Side-chain replacements in a nanobody against a winged helix protein

The target is the winged helix DNA-binding protein from Longibaculum muris.

Target sequence: MTENKTLSNLSSVFDSATRIQIMASLTVSPLTYAQLKKICQVTDGKLFRHIDKLIEEGFIEFEKERNDDIKYKRHTIYQLTETGRDTFQQFMKLLMESMI

Starting nanobody binder, numbered sequentially along the chain: QVQLQESGGGLVQAGGSLRLSCAASGGRRPLYIMGWFRQAPGKEREFVAASIMSDGSTYYADSVRGRFTISRDNAKNTVYLEMNSLKPEDTAVYYCAASIAGIDDEYNPDFYGFWGQGTQVTVSS

Backbone model:
């Protein structure tokens, strides 16, 4: 959050409705892959490419659940980074400013 | 952008060995997983092996377990596939694949976001 941006050039991640939906959902809470898939209703390949893009840009991060039970398969939990949260808030602000 | 470059493919006699390498460059984030898939003509791309980059955990297809060994070099962002006791059935184009994101199904190609161009391995009888 170091420079003034317009809606059209804030970040290329916002060119995709799916990536916007991923970030919006993560403002509420960290989510598993299965939860994101249910929300976004896209194929595994498409969803995962969006997730990779968001991580590459530094907007979301992941953790594997703590493995205290060896019989339980570890799941990946996704969450917004500080940068991701700030940038999404800026996106929402700019979007609101476009609503005349 | 993560770019993957394979090397080490070629022609080898049945029972022989090859070592494939895949180097990642251009990424801004650590890779979570790197691995190998292969595709023979007329067949679907199939999982071969993968390594979790942070802890070295490994995954193998049943068809290669005991014959292939995957290893990683974190300093070079590189994985290697040592292929021993090669069979004509191992003939395929071998693709390096990687993901930045954590994944829950290491065997599914849909969960790998980056792919190399492939290197041909041909095993003659």

All structures and outcomes here are computed predictions, and none has been confirmed by experiment.

1. In the starting binder, our first running best, Tyr32 rests on target Phe62 and Lys64, and Ser99 hydrogen-bonds to target Asp52. Binder Ala101 meets target Phe48 and Asp52, while Phe111 covers target Tyr33, Asp44 and Phe48. Does the Y32F/S99R/A101W/F111R mutant retain less affinity? Prediction: Yes, far less. No reliable bound arrangement emerges. Crowding by the much larger tryptophan is plausible, but the four replacements cannot be judged separately.

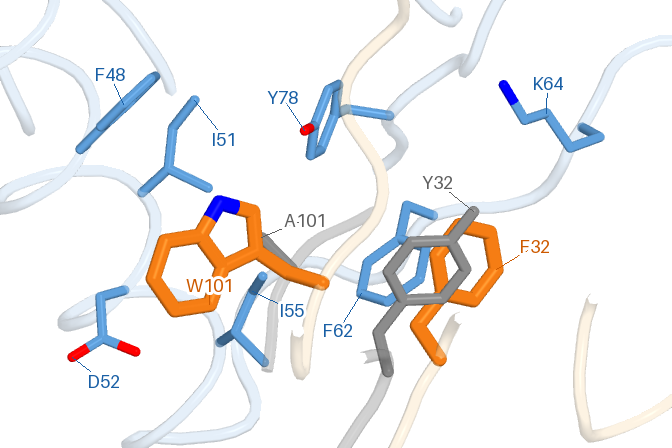
A101W and Y32F near target Phe48, Asp52, Phe62 and Lys64, with old side chains gray, new ones orange and target residues blue. The close-ups each come from a single predicted structure, whose polar contacts are dashed; the text goes by what most predictions agree on, which may be fewer bonds.

2. Binder Asp104, in the CDR3 loop, forms a salt bridge with target Lys64, touches His75 and hydrogen-bonds to the side chain and backbone of Thr76. Is D104H favourable or unfavourable for binding? Prediction: Strongly unfavourable. The mutant cannot be placed with confidence. A bulky imidazole ring probably cannot reproduce the close polar fit of the short carboxylate.

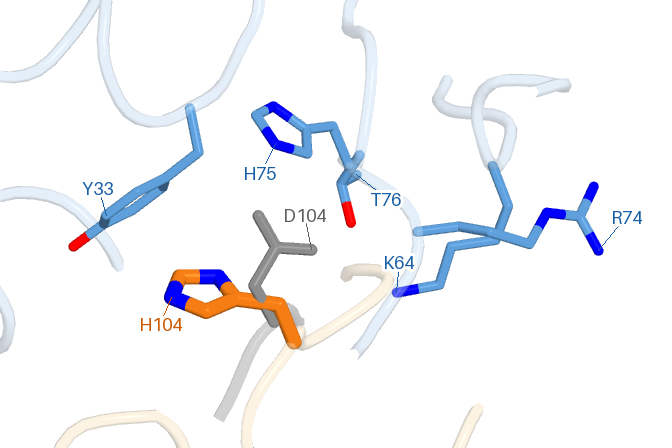
D104H beside target Lys64, His75 and Thr76.

3. Binder Ile100 lies against target Ile55 and Glu56, and Asp110 against target Asp44 and Gly45. Does I100N/D110T cost us anything in binding? Prediction: No cost; binding holds, and the running best stays. Asn100 still touches target Ile55 and hydrogen-bonds to Glu56, while Thr110 keeps contact with target Asp44. Binder Arg29 loses its bond to the target's Glu56 backbone, so gain and loss may cancel.

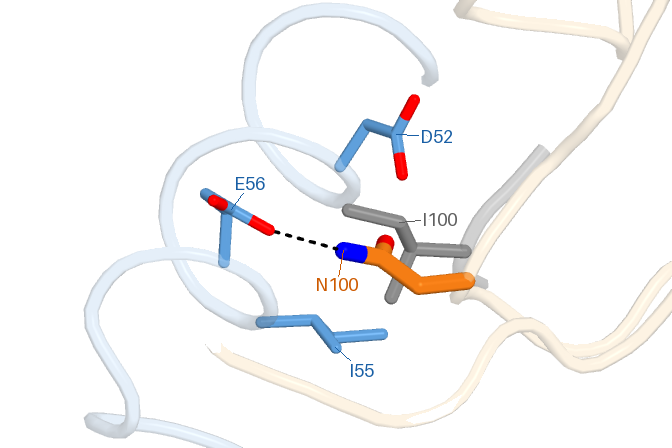
I100N beside target Asp52, Ile55 and Glu56.

4. Binder Gly27 grazes target Glu56, and the Gly102 backbone hydrogen-bonds to target Tyr78. The binder's Tyr32 and Phe111 sit by target Phe62 and Phe48, respectively. Is G27V/Y32E/G102N/F111A a good or bad idea for binding? Prediction: Bad idea; binding drops sharply. The new contacts are uncertain. Losing glycine's compactness and flexibility at 102 is one possible cause among several.

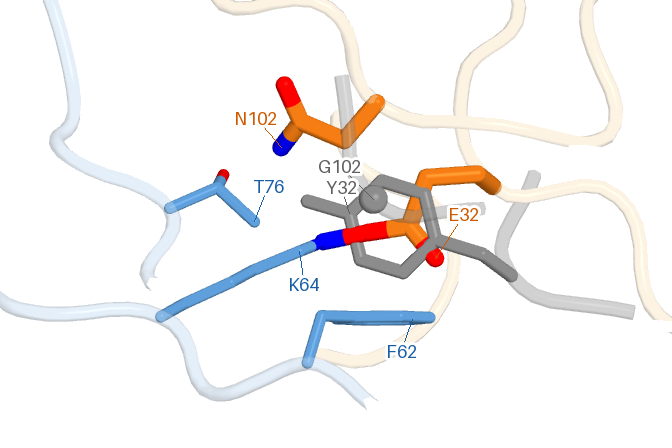
G102N and Y32E near target Phe62, Lys64 and Thr76.

5. In the binder's CDR1 loop, Arg28 pairs with target Glu57, and Arg29 bonds to the target backbone at Ile55 and Glu56. Binder Ile103 contacts target Phe48 and Lys64, while Asp104 holds target Lys64 and Thr76. Does R28N/R29N/I103L/D104Y bind better or worse than the running best? Prediction: Far worse. There is no dependable complex to inspect. A ring at 104 may again fit poorly, though the lost arginines could also matter.

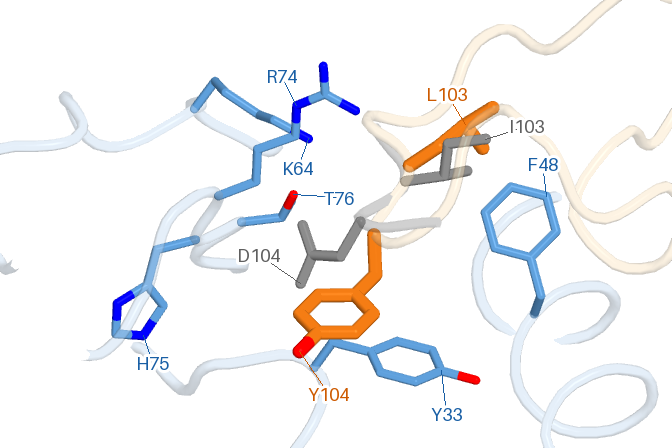
D104Y and I103L near target Phe48, Lys64 and Thr76.

6. Binder Asp110 touches target Asp44 and Gly45, and Phe111 spans target Tyr33, Asp44 and Phe48. Does D110Q/F111V retain less affinity than the running best? Prediction: No, about the same, and it is not carried forward. Gln110 only brushes the surface, while Val111 keeps contact with target Phe48. The aromatic ring's wider reach appears dispensable.

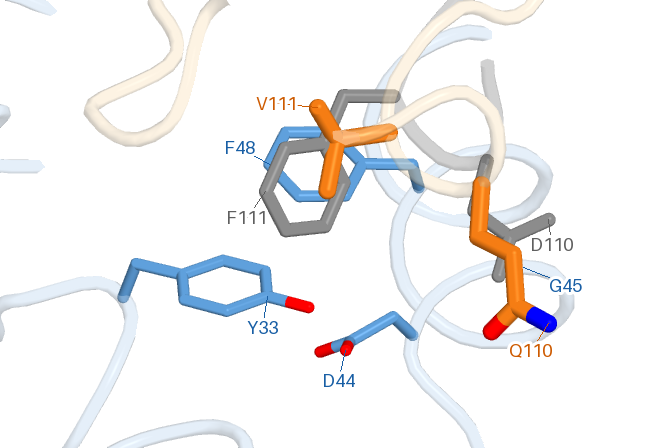
F111V and D110Q near target Tyr33, Asp44, Gly45 and Phe48.

7. Binder Arg28 makes a salt bridge with target Glu57, and Phe111 occupies the patch around target Phe48. Is R28H/F111M favourable or unfavourable? Prediction: Neither; it looks neutral, leaving the running best unchanged. His28 gives up the bridge and merely skims target Glu56, while Met111 lies against target Tyr33 and Phe48. The bridge seems to add little, and flexible, nonpolar methionine can apparently stand in for the ring.

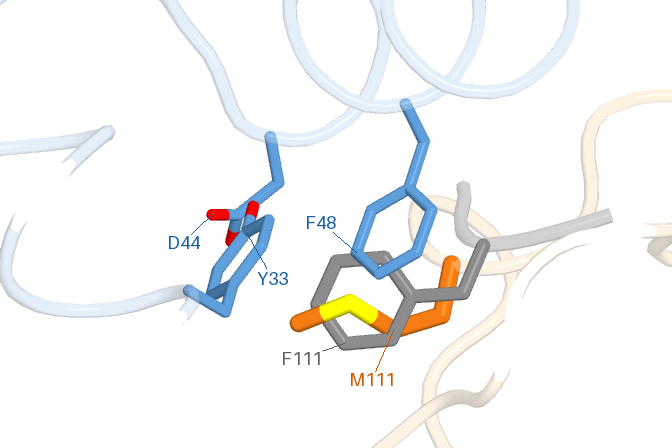
F111M beside target Tyr33, Asp44 and Phe48.

8. Binder Ile100 contacts target Ile55 and Glu56, and Asp110 contacts target Asp44 and Gly45. Does I100T/D110A cost any binding? Prediction: No, binding holds level, and the running best stands. Thr100 hydrogen-bonds to target Asp52 and touches Glu56, and Ala110 rests on target Asp44. Binder Ala101 gains packing against target Asp52, but Arg29 loses its bond to the target's Glu56 backbone. Position 100 seems comfortable with polar groups, as suits its acidic surroundings.

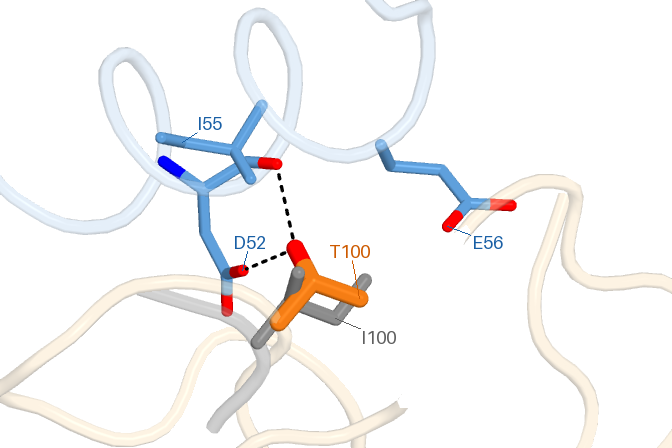
I100T beside target Asp52, Ile55 and Glu56.

9. Binder Ile100 leans on target Ile55 and Glu56, while Gly102 bonds through its backbone to target Tyr78. Is I100V/G102L a good or bad idea? Prediction: Bad idea; binding falls steeply. No trustworthy binding geometry is found. Since position 100 accepts asparagine and threonine, the likelier culprit is leucine, which adds bulk where the main chain approaches the target.

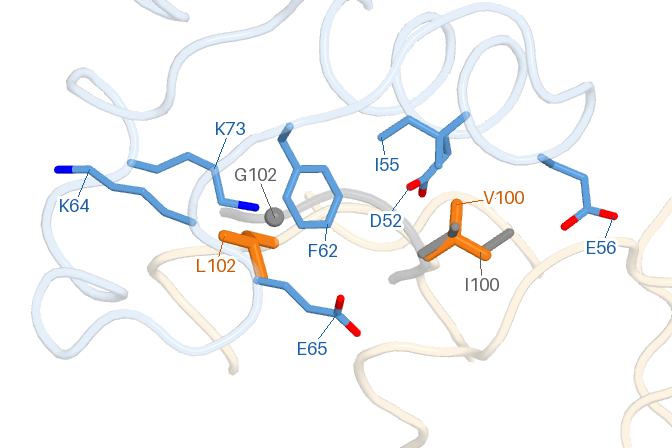
I100V and G102L near target Ile55, Glu56, Phe62 and Lys64.

10. Binder Arg28 and Asp104 pair with target Glu57 and Lys64, respectively. Binder Asn108 just reaches target Asp44, which Asp110 also touches. Does R28N/D104E/N108Y/D110L leave binding better or worse? Prediction: Worse. The mutant's placement is unreliable. Glutamate keeps the charge at 104 but may be too long for the bonds to target Thr76, although this mutant does not isolate that effect.

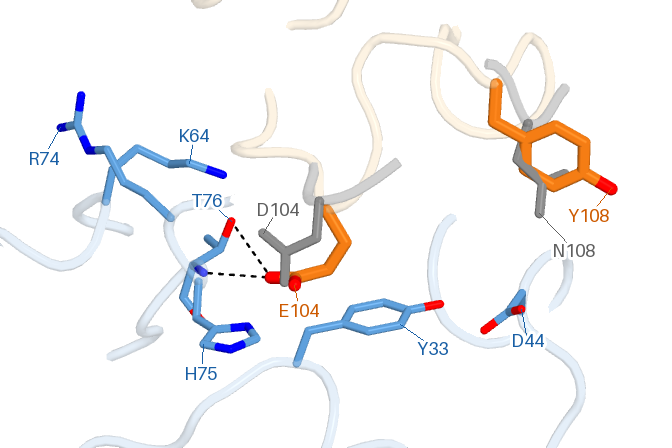
D104E and N108Y near target Asp44, Lys64 and Thr76.

11. Binder Gly113, late in CDR3, makes only glancing contact with target Asp52. Does G113I retain less affinity than the running best? Prediction: No, it holds more and becomes the running best. Ile113 nestles against target Phe48, Arg49 and Asp52. Binder Ser99 now also touches target Phe48, and Ile100 and Ala101 add contacts with target Asp52, while Asp110 leaves target Asp44. The branched nonpolar side chain probably fills vacant space against the target helix and steadies the loop.

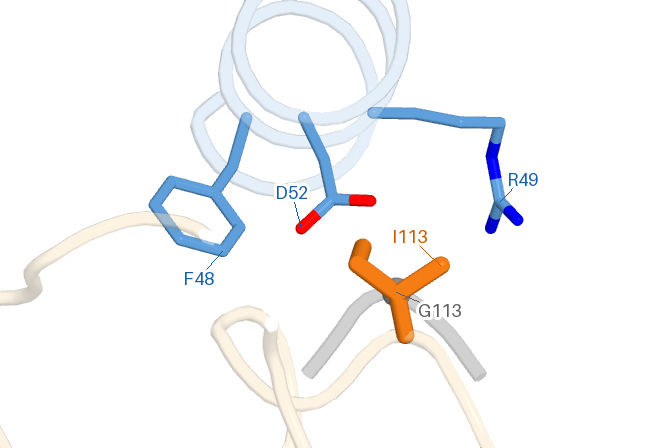
G113I beside target Phe48, Arg49 and Asp52.

12. With Ile113 carried forward, binder Tyr32 still rests on target Phe62 and Lys64, and Gly102 still bonds to target Tyr78. Is Y32L/G102A favourable or unfavourable? Prediction: Very unfavourable. Its contacts cannot be assigned reliably. Even a methyl group may be too much at 102, though Leu32 could share the blame.

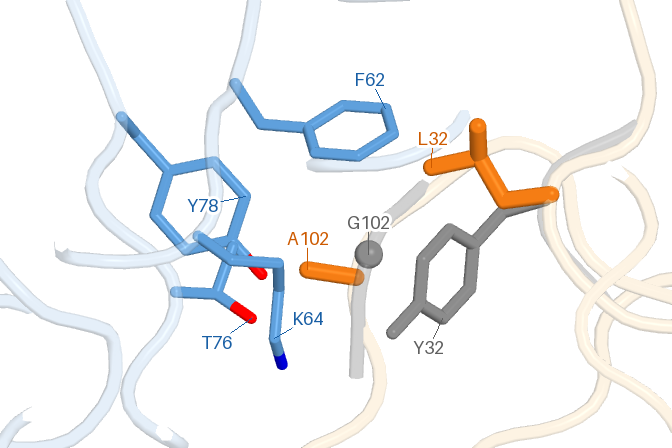
G102A and Y32L laid onto the running best's pose, near target Phe62, Lys64 and Tyr78.

13. The backbones of binder Gly102 and Ile103 hydrogen-bond to target Tyr78 and Lys64, respectively, and Ile103 also touches target Phe48. Does G102N/I103L cost us anything? Prediction: Yes, much of the binding is lost. No convincing complex results. Every mutant lacking Gly102 so far fares badly, suggesting that the loop needs glycine's size or backbone angles, although each carries other replacements too.

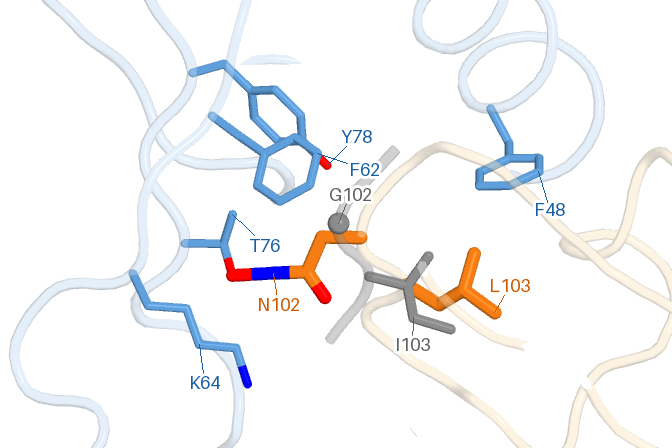
G102N and I103L near target Phe48, Lys64 and Tyr78.

14. Binder Ala101 sits against target Phe48 and Asp52, bonding to the latter through its backbone. Is A101V a good or bad idea? Prediction: Bad idea; binding drops a long way. The mutant has no well-defined position on the target. Valine adds only two methyl groups, so this lone replacement suggests a tight space with room for little more than alanine.

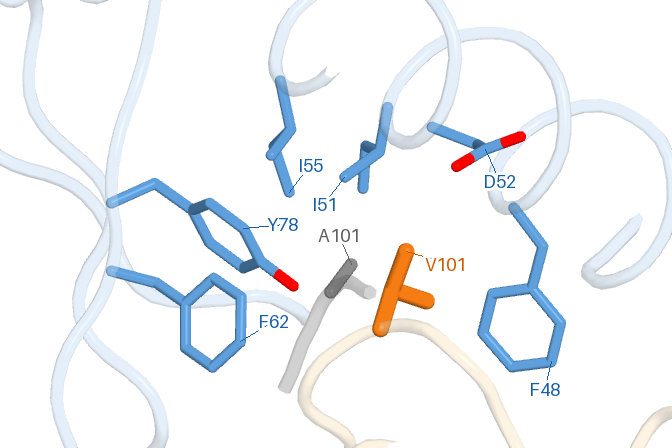
A101V among target Phe48, Ile51, Asp52, Ile55, Phe62 and Tyr78.

15. Binder Tyr32 lies on target Phe62 and Lys64, and Asp104 engages target Lys64, His75 and Thr76. Does Y32S/D104N bind better or worse than the running best? Prediction: Better, and both replacements are carried forward. Ser32 touches target Glu65. Asn104 loses the salt bridge but keeps a bond to the target's Thr76 backbone, bonds to Tyr78 and touches Tyr33. Among other shifts, binder Ser54 and Ala101 gain bonds to target Glu65 and Tyr78, while binder Arg28, Ser99 and Ile100 lose polar contacts. Asparagine's similarity to aspartate suggests that size matters more than charge at 104, but neither replacement can claim the gain alone.

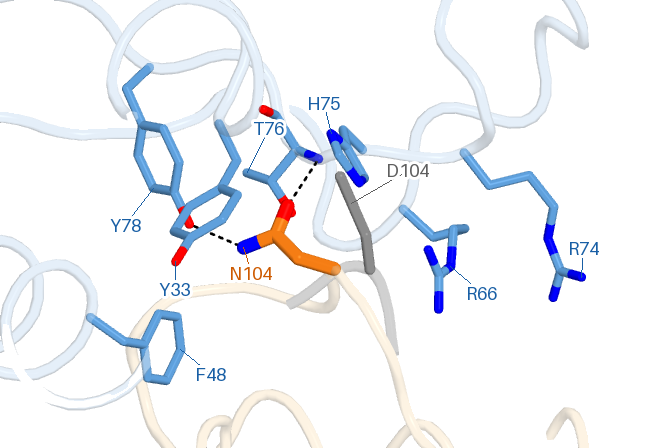
D104N beside target Tyr33, Thr76 and Tyr78.

16. Binder Ile100 now touches target Glu56, and Asn104 meets target Tyr33, Thr76 and Tyr78. Binder Phe111 and Ile113 both contact target Phe48 and nearby residues. Does I100R/N104D/F111A/I113V retain less affinity? Prediction: No, it holds more and becomes the running best. Arg100 forms a salt bridge with target Asp52, and Asp104 recovers its links to target Lys64, His75 and Thr76, adding a backbone bond to Lys73. Ala111 still reaches target Phe48, and Val113 keeps isoleucine's partners. Binder Glu106 pairs with target Lys73, and Gly102 and Ile103 regain backbone bonds, while binder Arg29 and Ser54 release target Ile55 and Glu65. Better charge matching may explain the gain, which belongs to the whole set.

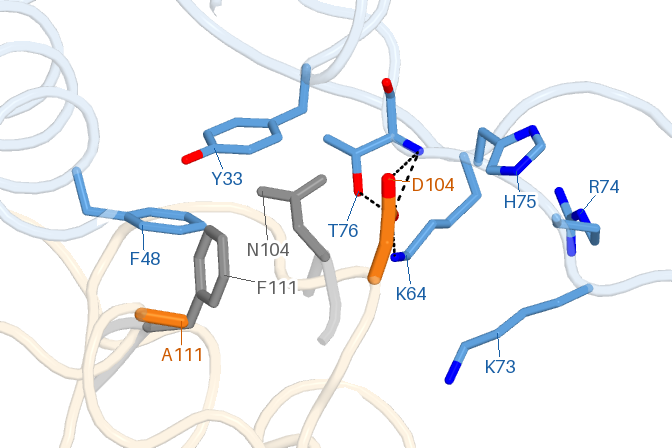
N104D and F111A near target Phe48, Lys64, Lys73 and Thr76.

17. Binder Ser32 now touches target Phe62, and Asp110 sits against the similarly charged target Asp44. Binder Ala111 meets target Phe48, and Val113 meets target Phe48, Arg49 and Asp52. Is S32Y/D110E/A111F/V113G favourable or unfavourable? Prediction: Unfavourable, so the running best stays. Tyr32 and Phe111 recover their original contacts, but Glu110 remains near the negative charge of target Asp44, and Gly113 makes no lasting contact. Binder Glu106 also loses its bridge to target Lys73. Emptying position 113 is a likely contributor, given the earlier effect of G113I alone.

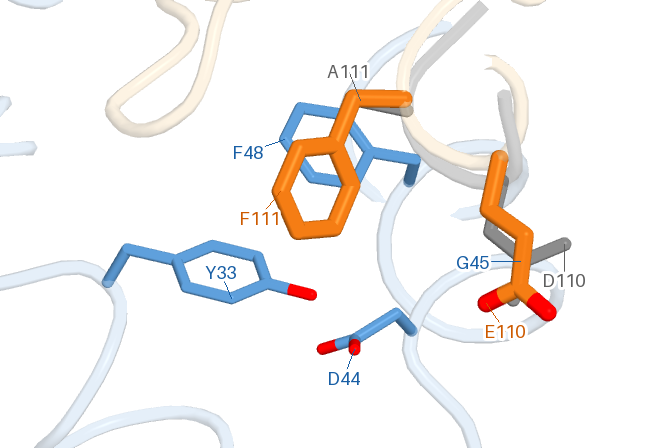
D110E and A111F near target Tyr33, Asp44 and Phe48.

The best design overall is mutant 16, which differs from the start by Y32S/I100R/F111A/G113V. It has a confidently modelled interface and is predicted to bind far better than the starting nanobody.

Final sequence: QVQLQESGGGLVQAGGSLRLSCAASGGRRPLSIMGWFRQAPGKEREFVAASIMSDGSTYYADSVRGRFTISRDNAKNTVYLEMNSLKPEDTAVYYCAASRAGIDDEYNPDAYVFWGQGTQVTVSS

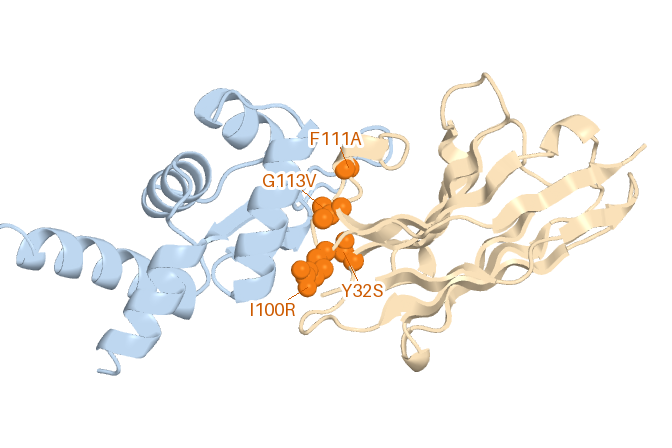
The whole final complex, with the target pale blue, the binder pale orange and the side chains that differ from the start as orange spheres.

For this target, the predictions favor a binder whose CDR3 carries most of the interface. They favor alanine at 101 against target Phe48, glycine at 102 by target Tyr78, and the Ile103 backbone bonded to target Lys64. Position 104 suits a short polar side chain, either aspartate or, alongside Ser32, asparagine, that can bond to target Thr76. The clearest gain comes from a branched nonpolar residue at 113, covering target Phe48, Arg49 and Asp52.

Binder Ser32 and Arg100, the latter facing target Asp52, belong to improved combinations, though neither is tested alone. Positions 28, 100, 110 and 111 look more forgiving, with several nonpolar sizes accepted at 111. The predictions argue against enlarging 101 or 102, placing a ring or longer side chain at 104, and leaving 113 without a side chain.